Q: A methionine lies at the heart of the site, among helices and beside a cysteine-rich loop. The target is a glutaredoxin from fabids, with this sequence: MQEAIPYRTNWLSAGSRDPPVVIKMVSENAVIVFGKRGCCMCHVVKRLLLGLGVNPVVYEVEEDGEVKVIEELTRMVGLEDGSRSSSVQFPAVFVGGKLFGGLERVMATHISGELVPILKDAGALWL

The starting design is a two-helix minibinder: NDIEEKIERIIEFAREMIKLLLEWIYENYDDDDDDDDDIEEEAEKAIYEIISMFAPMLRKILN

Predicted complex (target, then binder):
Amino acid sequence: MQEAIPYRTNWLSAGSRDPPVVIKMVSENAVIVFGKRGCCMCHVVKRLLLGLGVNPVVYEVEEDGEVKVIEELTRMVGLEDGSRSSSVQFPAVFVGGKLFGGLERVMATHISGELVPILKDAGALWL
Amino acid sequence: NDIEEKIERIIEFAREMIKLLLEWIYENYDDDDDDDDDIEEEAEKAIYEIISMFAPMLRKILN
Repeated sequence: MQEAIPYRTNWLSAGSRDPPVVIKMVSENAVIVFGKRGCCMCHVVKRLLLGLGVNPVVYEVEEDGEVKVIEELTRMVGLEDGSRSSSVQFPAVFVGGKLFGGLERVMATHISGELVPILKDAGALWL
Repeated sequence: NDIEEKIERIIEFAREMIKLLLEWIYENYDDDDDDDDDIEEEAEKAIYEIISMFAPMLRKILN
């Protein structure tokens, strides 16, 4: 009975065999946006991508789950590139399985003309 | 000409951003009490962030 569920239930607490939900969500979607429920900036990011012809998956995090999701995303990003400069902040846009950035990055690359090619390379934008 | 085209793209993008922000406000501005303060605060934050993103872009183009 002591080998019970508490030891095997959470990858974040005890070396789970299963990847965290956020890793699966990021890997399965060409574009996914993580944001707070009711967030203005998340809405703006979603609408910008829709206007380009991308239909992103938007994962809205409840207020009480925000810290957990940010910690999971931050650890995932840190493992991939070894960066630890700062934690992930919402809205967080992932493209092609990698952290792209927030609204500032979306705006900058859109204006520079880099965003559409990046979306095409990830398979998120047809044509 | 190149500078004018870049400025026009930034202006058009700013219009789009303002439009999206207004859509969010309209969709979320419910007459319920406690949501109004949060909506205003989120909108102000978004306005500041958007302005701070455009300012350096314009400075690069003008120089």

How do they meet?

A: The binder's helices cover that methionine, the target's M107, and a mostly nonpolar strip running from C40 to I111. All structures and binding effects here are computed predictions, not measurements. Each round is compared with the reference, the best design so far, and mutations always refer to the binder.

Q: Should M57->D be avoided?

A: Yes, predicted binding drops. M57, on the second helix, rests against the target's M107, A108 and I111. With aspartate there is no reliable bound structure, probably because a short, charged side chain suits this greasy patch poorly.

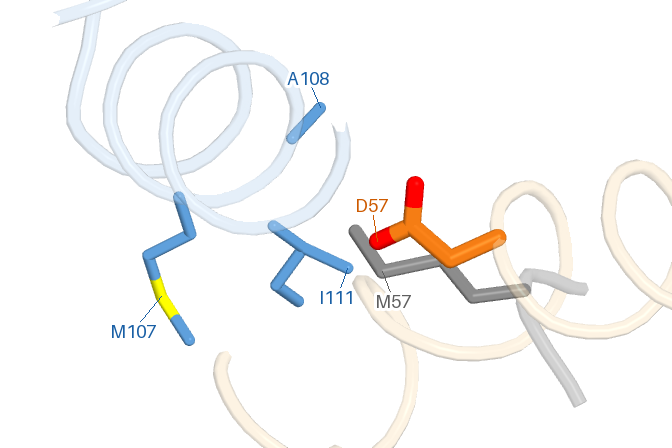
M57->D near the target's M107, A108 and I111, with the old side chain gray, the new one orange and target residues blue. Throughout, dashed lines are the polar contacts of just the one model drawn; the text counts only contacts that most of the models share.

Q: Is L20->I a neutral change as far as binding goes?

A: Yes, it is predicted to be neutral, so L20 stays. On the first helix, either isomer lies against the target's V44, R47 and L48, which seem to tolerate both shapes.

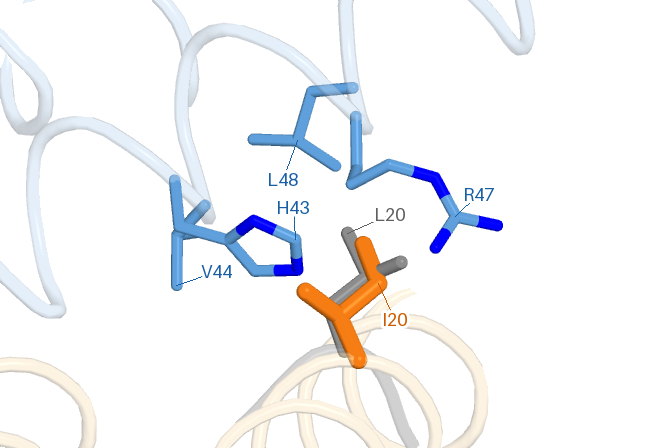
L20->I beside the target's V44, R47 and L48.

Q: Where does W24->I fall: stronger binder, weaker binder or no change?

A: Weaker binder, by prediction. W24, late in the first helix, covers the target's C39, C40 and H43. The variant has no dependable placement, suggesting that isoleucine cannot replace the broad ring.

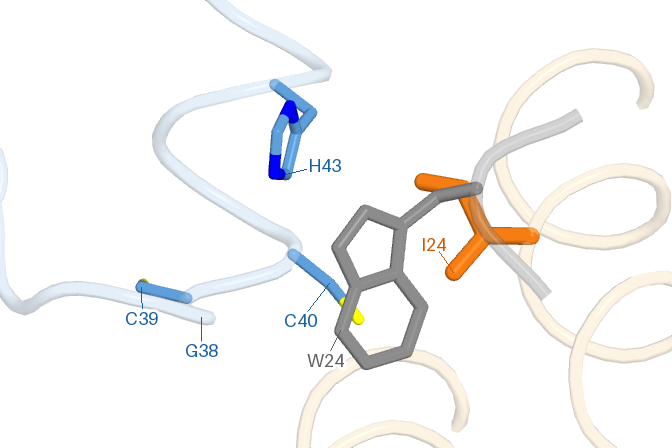
W24->I beside the target's C39, C40 and H43.

Q: Is M57->L an improvement over the reference?

A: No, it is predicted to be on par. Leucine keeps the target's M107 and A108 but loses I111. Taken with the aspartate result, this suggests that nonpolar character matters more here than exact shape.

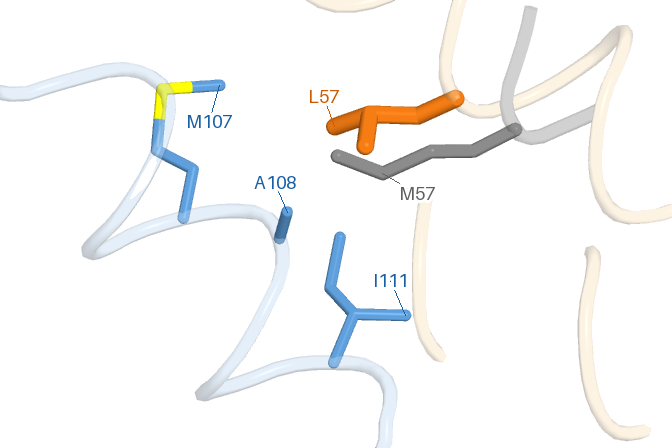
M57->L near the target's M107, A108 and I111.

Q: Should F13->R/E16->D/M53->I be avoided?

A: Yes, modelled binding falls. On the first helix, F13 meets the target's L48, M107, H110 and I111, and E16 meets L48. On the second, M53 covers L103, E104 and M107. The variant's position is uncertain. A buried charge at 13 is a plausible cause, but no mutation is isolated.

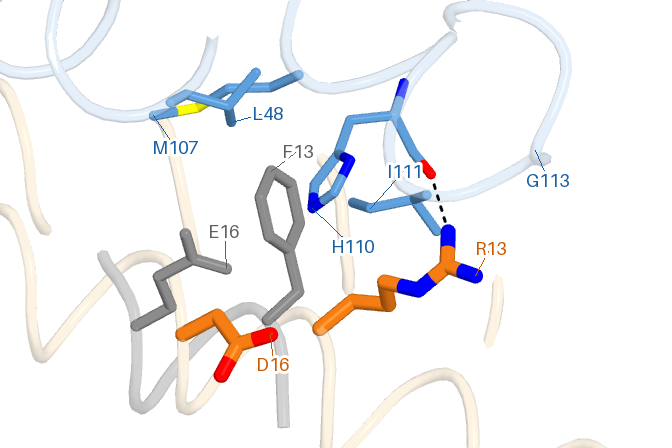
F13->R/E16->D near the target's L48, M107, H110 and I111.

Q: Is E16->L/W24->N neutral?

A: No, it is predicted to be detrimental, with no trustworthy complex. Leucine might suit the target's L48, but asparagine removes the ring over C39, C40 and H43. That fits the earlier loss at 24, though either mutation could contribute.

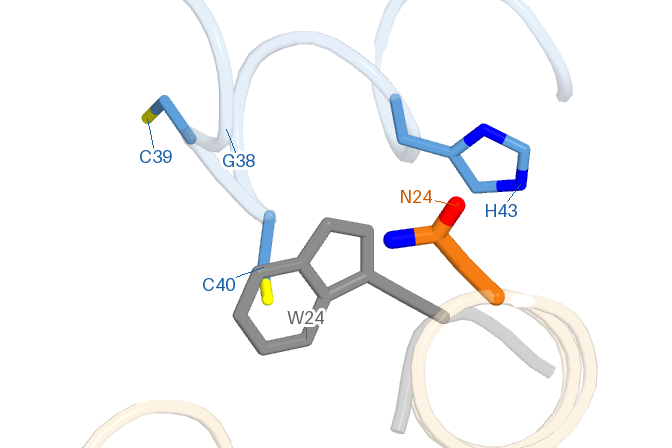
W24->N beside the target's C39, C40 and H43.

Q: Stronger, weaker or unchanged with R9->N/E23->D/F54->D?

A: Predicted weaker, and the binding mode is unresolved. In the reference, R9 hydrogen-bonds to the target's backbone at H110 and I111, E23 forms a salt bridge with R47, and F54 touches M107. Shorter side chains may not reach those polar partners, and aspartate is a poor neighbor for methionine.

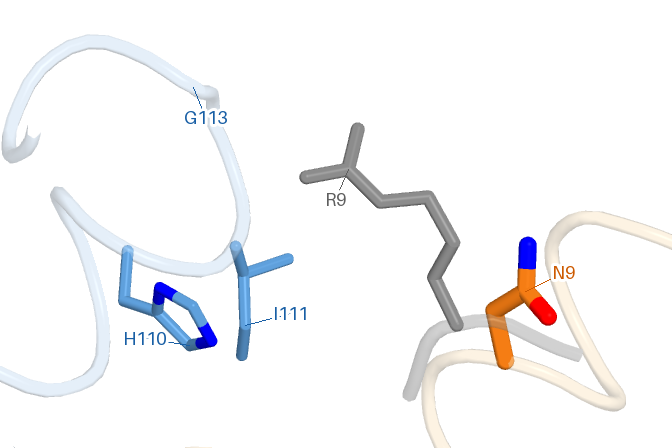
R9->N near the target's H110 and I111.

Q: Does E23->I/E27->K/I50->M improve on the reference?

A: No, it is a predicted step backward. It removes the charge that pairs with the target's R47, adds a positive one where E27 grazes H43, and reshapes a residue that brushes L103 and M107. With no credible bound structure, the cause stays open.

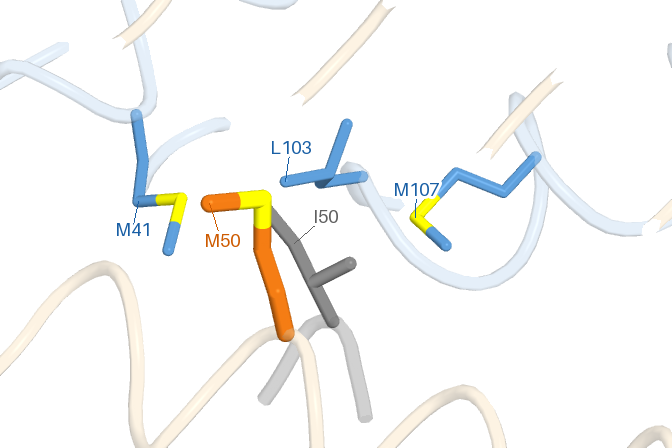
I50->M near the target's M41, L103 and M107.

Q: Should I10->V/F13->Y/M53->Q be avoided?

A: Yes, binding is expected to drop. Valine shortens the side chain against the target's I111, while tyrosine and glutamine bring polar groups to residues flanking M107. Together they may weaken the nonpolar core, but no clear binding mode emerges to show it.

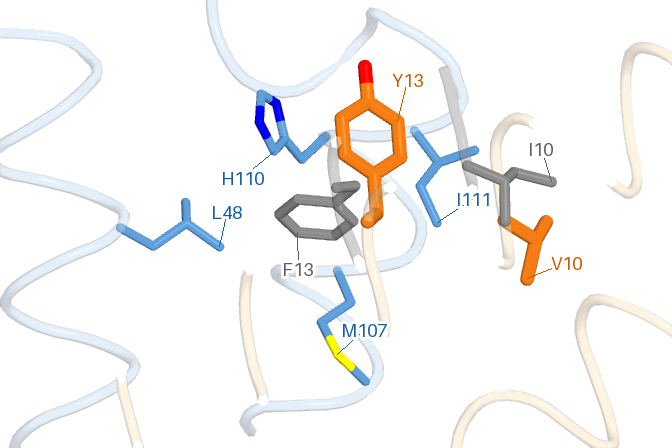
F13->Y/I10->V near the target's L48, M107, H110 and I111.

Q: Is E27->I neutral for binding?

A: No, it brings a large predicted gain and becomes the reference. Position 27, near the end of the first helix, only grazes the target's H43 before and after, so its own contact explains little. Elsewhere, E23 gains a hydrogen bond to H43, R9 settles against I111 and I50 against L103, while F13 leaves L48 and L21 leaves C40. Removing a negative charge near E23 may help the helix seat itself.

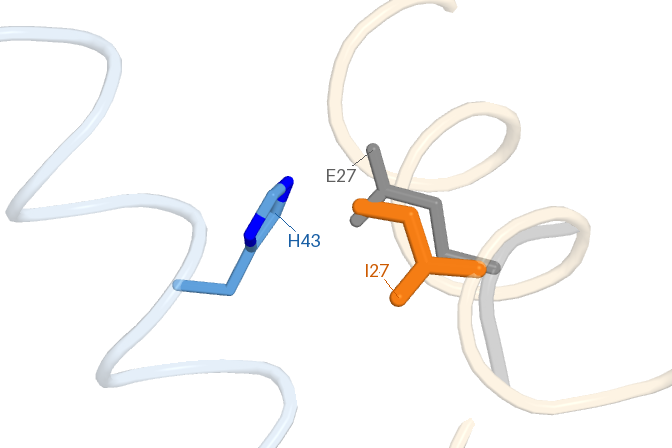
E27->I beside the target's H43.

Q: Which bin takes I10->S/E42->R/E49->D: stronger, weaker or no change?

A: Much weaker, in the prediction. S10 still touches the target's I111. On the second helix, however, E42 lies against C40 and hydrogen-bonds to its backbone, whereas R42 merely skims G38. D49 also has less contact with M41 than E49 does. A looser hold on this end of the site may explain the loss.

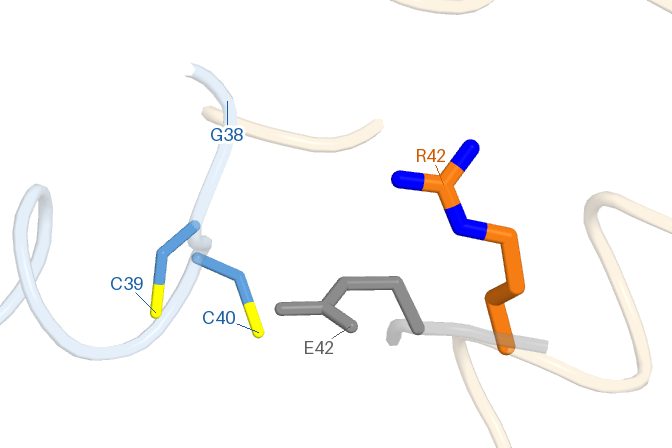
E42->R near the target's G38, C39 and C40.

Q: Is F13->L/L20->I an improvement?

A: Yes, a predicted improvement, and both carry forward. L13 keeps the target's M107 and I111 and trades H110 for L48, while I20 keeps the same partners as L20. E23 loses its bond to H43, and M57 shifts from I111 to A108. L20->I alone is neutral in the starting design, which points toward L13, although that mutation is never tested alone.

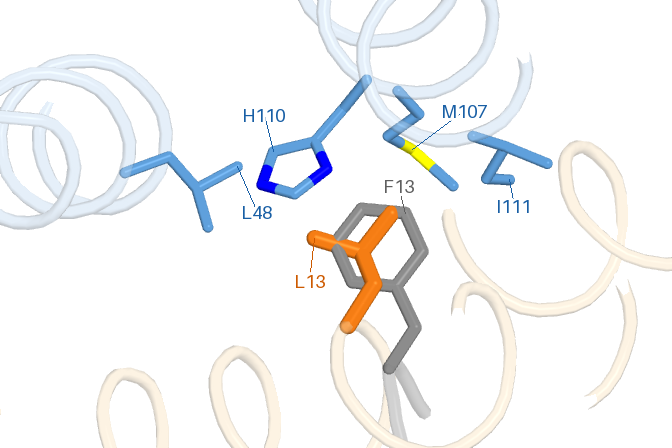
F13->L among the target's L48, M107, H110 and I111.

Q: Should K6->W be avoided?

A: Not necessarily; it is predicted to be neutral, and K6 stays. Early in the first helix, tryptophan turns a glancing touch on the target's I111 into firm contact. Extra contact at this rim apparently adds little.

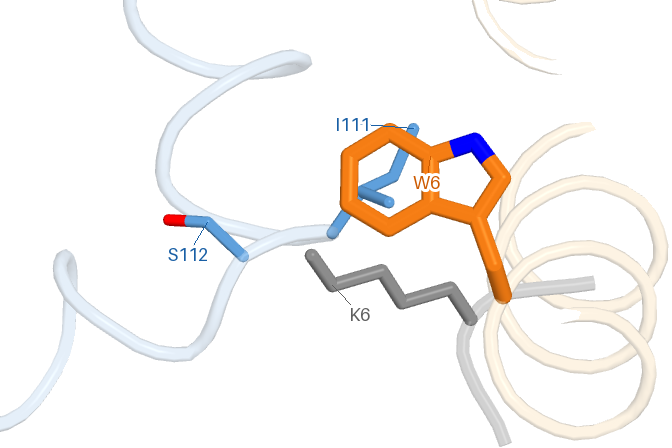
K6->W near the target's I111 and S112.

Q: Is L13->F/E16->W a neutral change?

A: No, it is predicted to be strongly detrimental. F13 regains the target's H110, and W16 reaches R47 and L48, which E16 hardly meets. But the binder's M17 loses V44 and L48, and R9 no longer lies against I111. The two rings may crowd the helix out of its best fit.

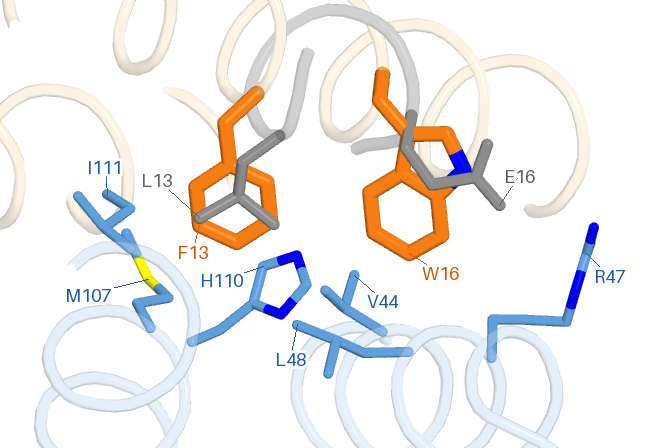
L13->F/E16->W near the target's R47, L48, M107, H110 and I111.

Q: Does L13->K give a stronger binder, a weaker one or no change?

A: A far weaker one, as modelled. Lysine keeps the target's M107 and hydrogen-bonds to H110, but gives up L48 and I111. The binder's E42 also loses its hold on C40. The new bond seems poor compensation for a charge in a nonpolar pocket.

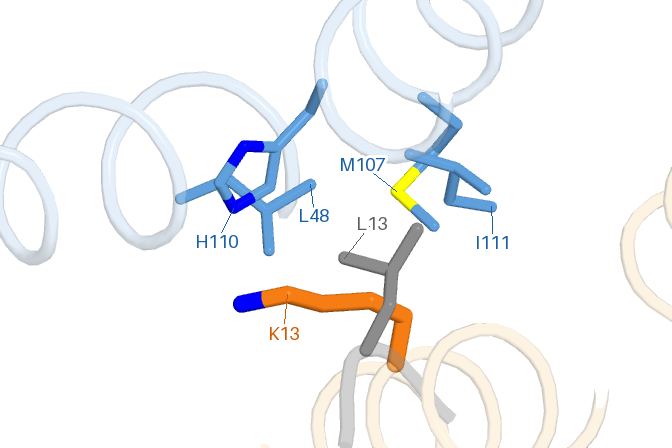
L13->K among the target's L48, M107, H110 and I111.

Q: Is M17->E an improvement over the reference?

A: No, it is a large predicted step backward. M17, midway along the first helix, spans the target's V44, L48, L103 and M107. Glutamate yields no convincing complex, probably because these residues offer a buried carboxylate no partner.

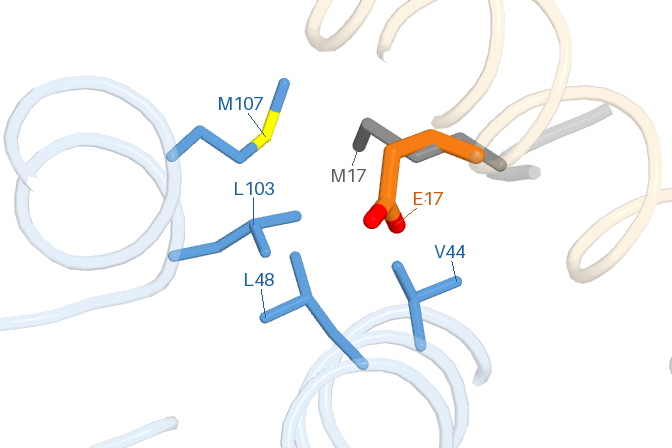
M17->E among the target's V44, L48, L103 and M107.

Q: Should M17->S/D30->N/P56->R be avoided?

A: Yes, computed binding declines. Serine only brushes the target's V44, L48 and M107, and position 30 has no stable contact either way. On the second helix, R56 forms a salt bridge with the target's E104, where proline has no steady partner. The underfilled pocket at 17 plausibly outweighs that bridge.

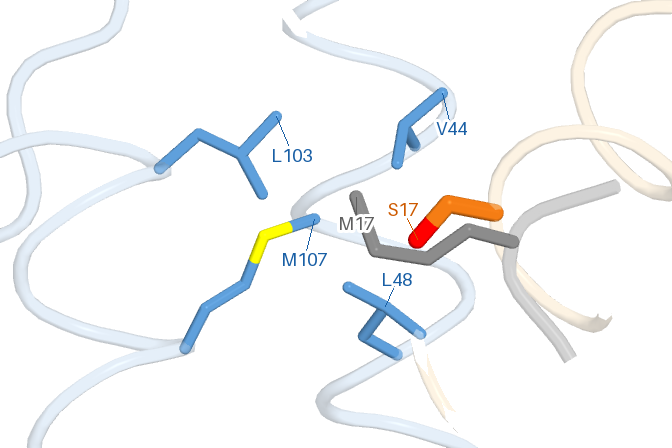
M17->S among the target's V44, L48, L103 and M107.

Q: Is K6->M neutral?

A: Yes, neutral by prediction, so it is not kept. Like tryptophan, methionine sits closer against the target's I111 than lysine does, with no evident benefit.

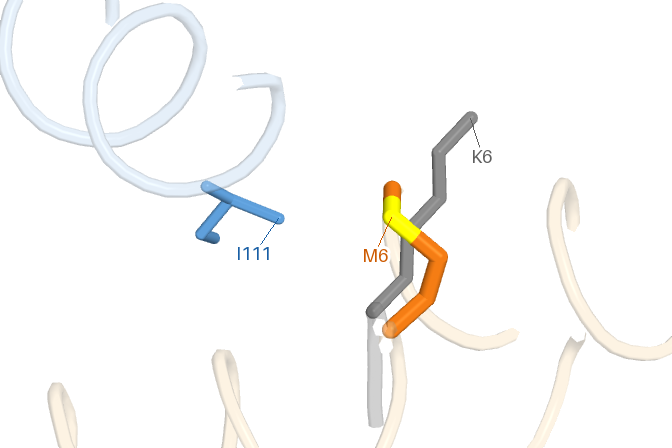
K6->M beside the target's I111.

Q: How does K6->Q/E42->Q/P56->R sort: stronger, weaker or no change?

A: Predicted stronger, and all three are kept. Q6 rests against the target's I111. Q42 keeps the hydrogen bond to the C40 backbone and adds one to G38; an amide can donate as well as accept. R56 again pairs with E104, and replacing proline may also steady the helix. The binder's M57 gains E104, while M17 loses V44. No single mutation can take the credit.

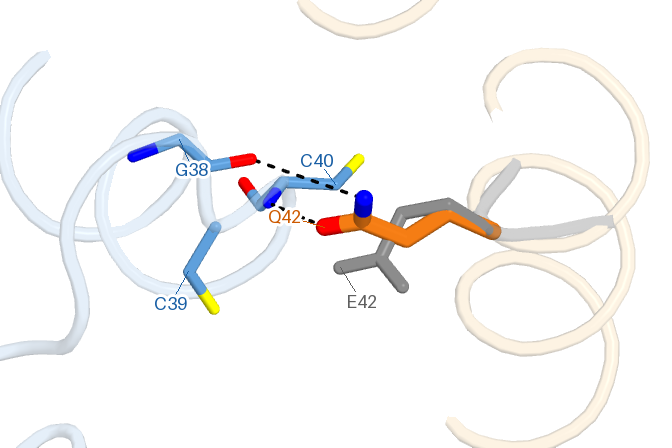
E42->Q near the target's G38, C39 and C40.

Q: Which design is best overall?

A: The one carrying K6->Q/F13->L/L20->I/E27->I/E42->Q/P56->R. It has a confidently modelled interface and is predicted to bind far better than the start. Its sequence is: NDIEEQIERIIELAREMIKILLEWIYINYDDDDDDDDDIEEQAEKAIYEIISMFARMLRKILN

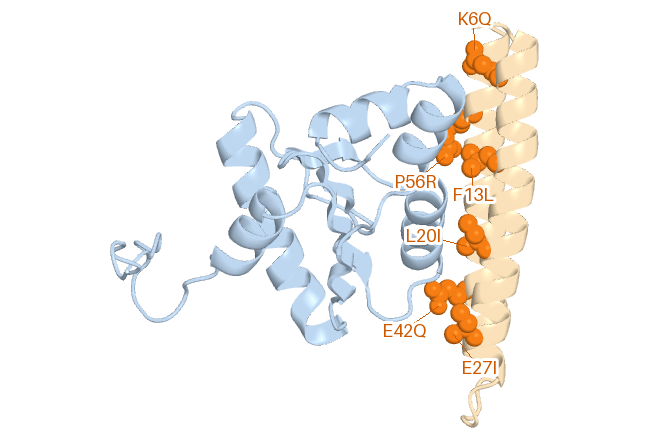
The final complex, with the target pale blue, the binder pale orange and side chains that differ from the start as orange spheres.

Q: What does this target want from a binder?

A: The predictions favor a nonpolar core over the target's L48, L103, M107 and I111. On the binder, that means leucine at 13, methionine at 17, leucine or isoleucine at 20 and methionine or leucine at 57, supported by I10, I50, M53 and F54. They also favor W24 over the target's C40 and H43, with isoleucine rather than glutamate at 27.

Polar side chains fit around the edge, though the evidence comes from combined mutations: R9 reaches the target's I111 backbone, E23 pairs with R47, Q42 bonds to the G38 and C40 backbone, and R56 pairs with E104. Position 6 is tolerant. The predictions argue against charge at 13, 17 or 57, a smaller residue at 24, and large rings at 13 and 16 together.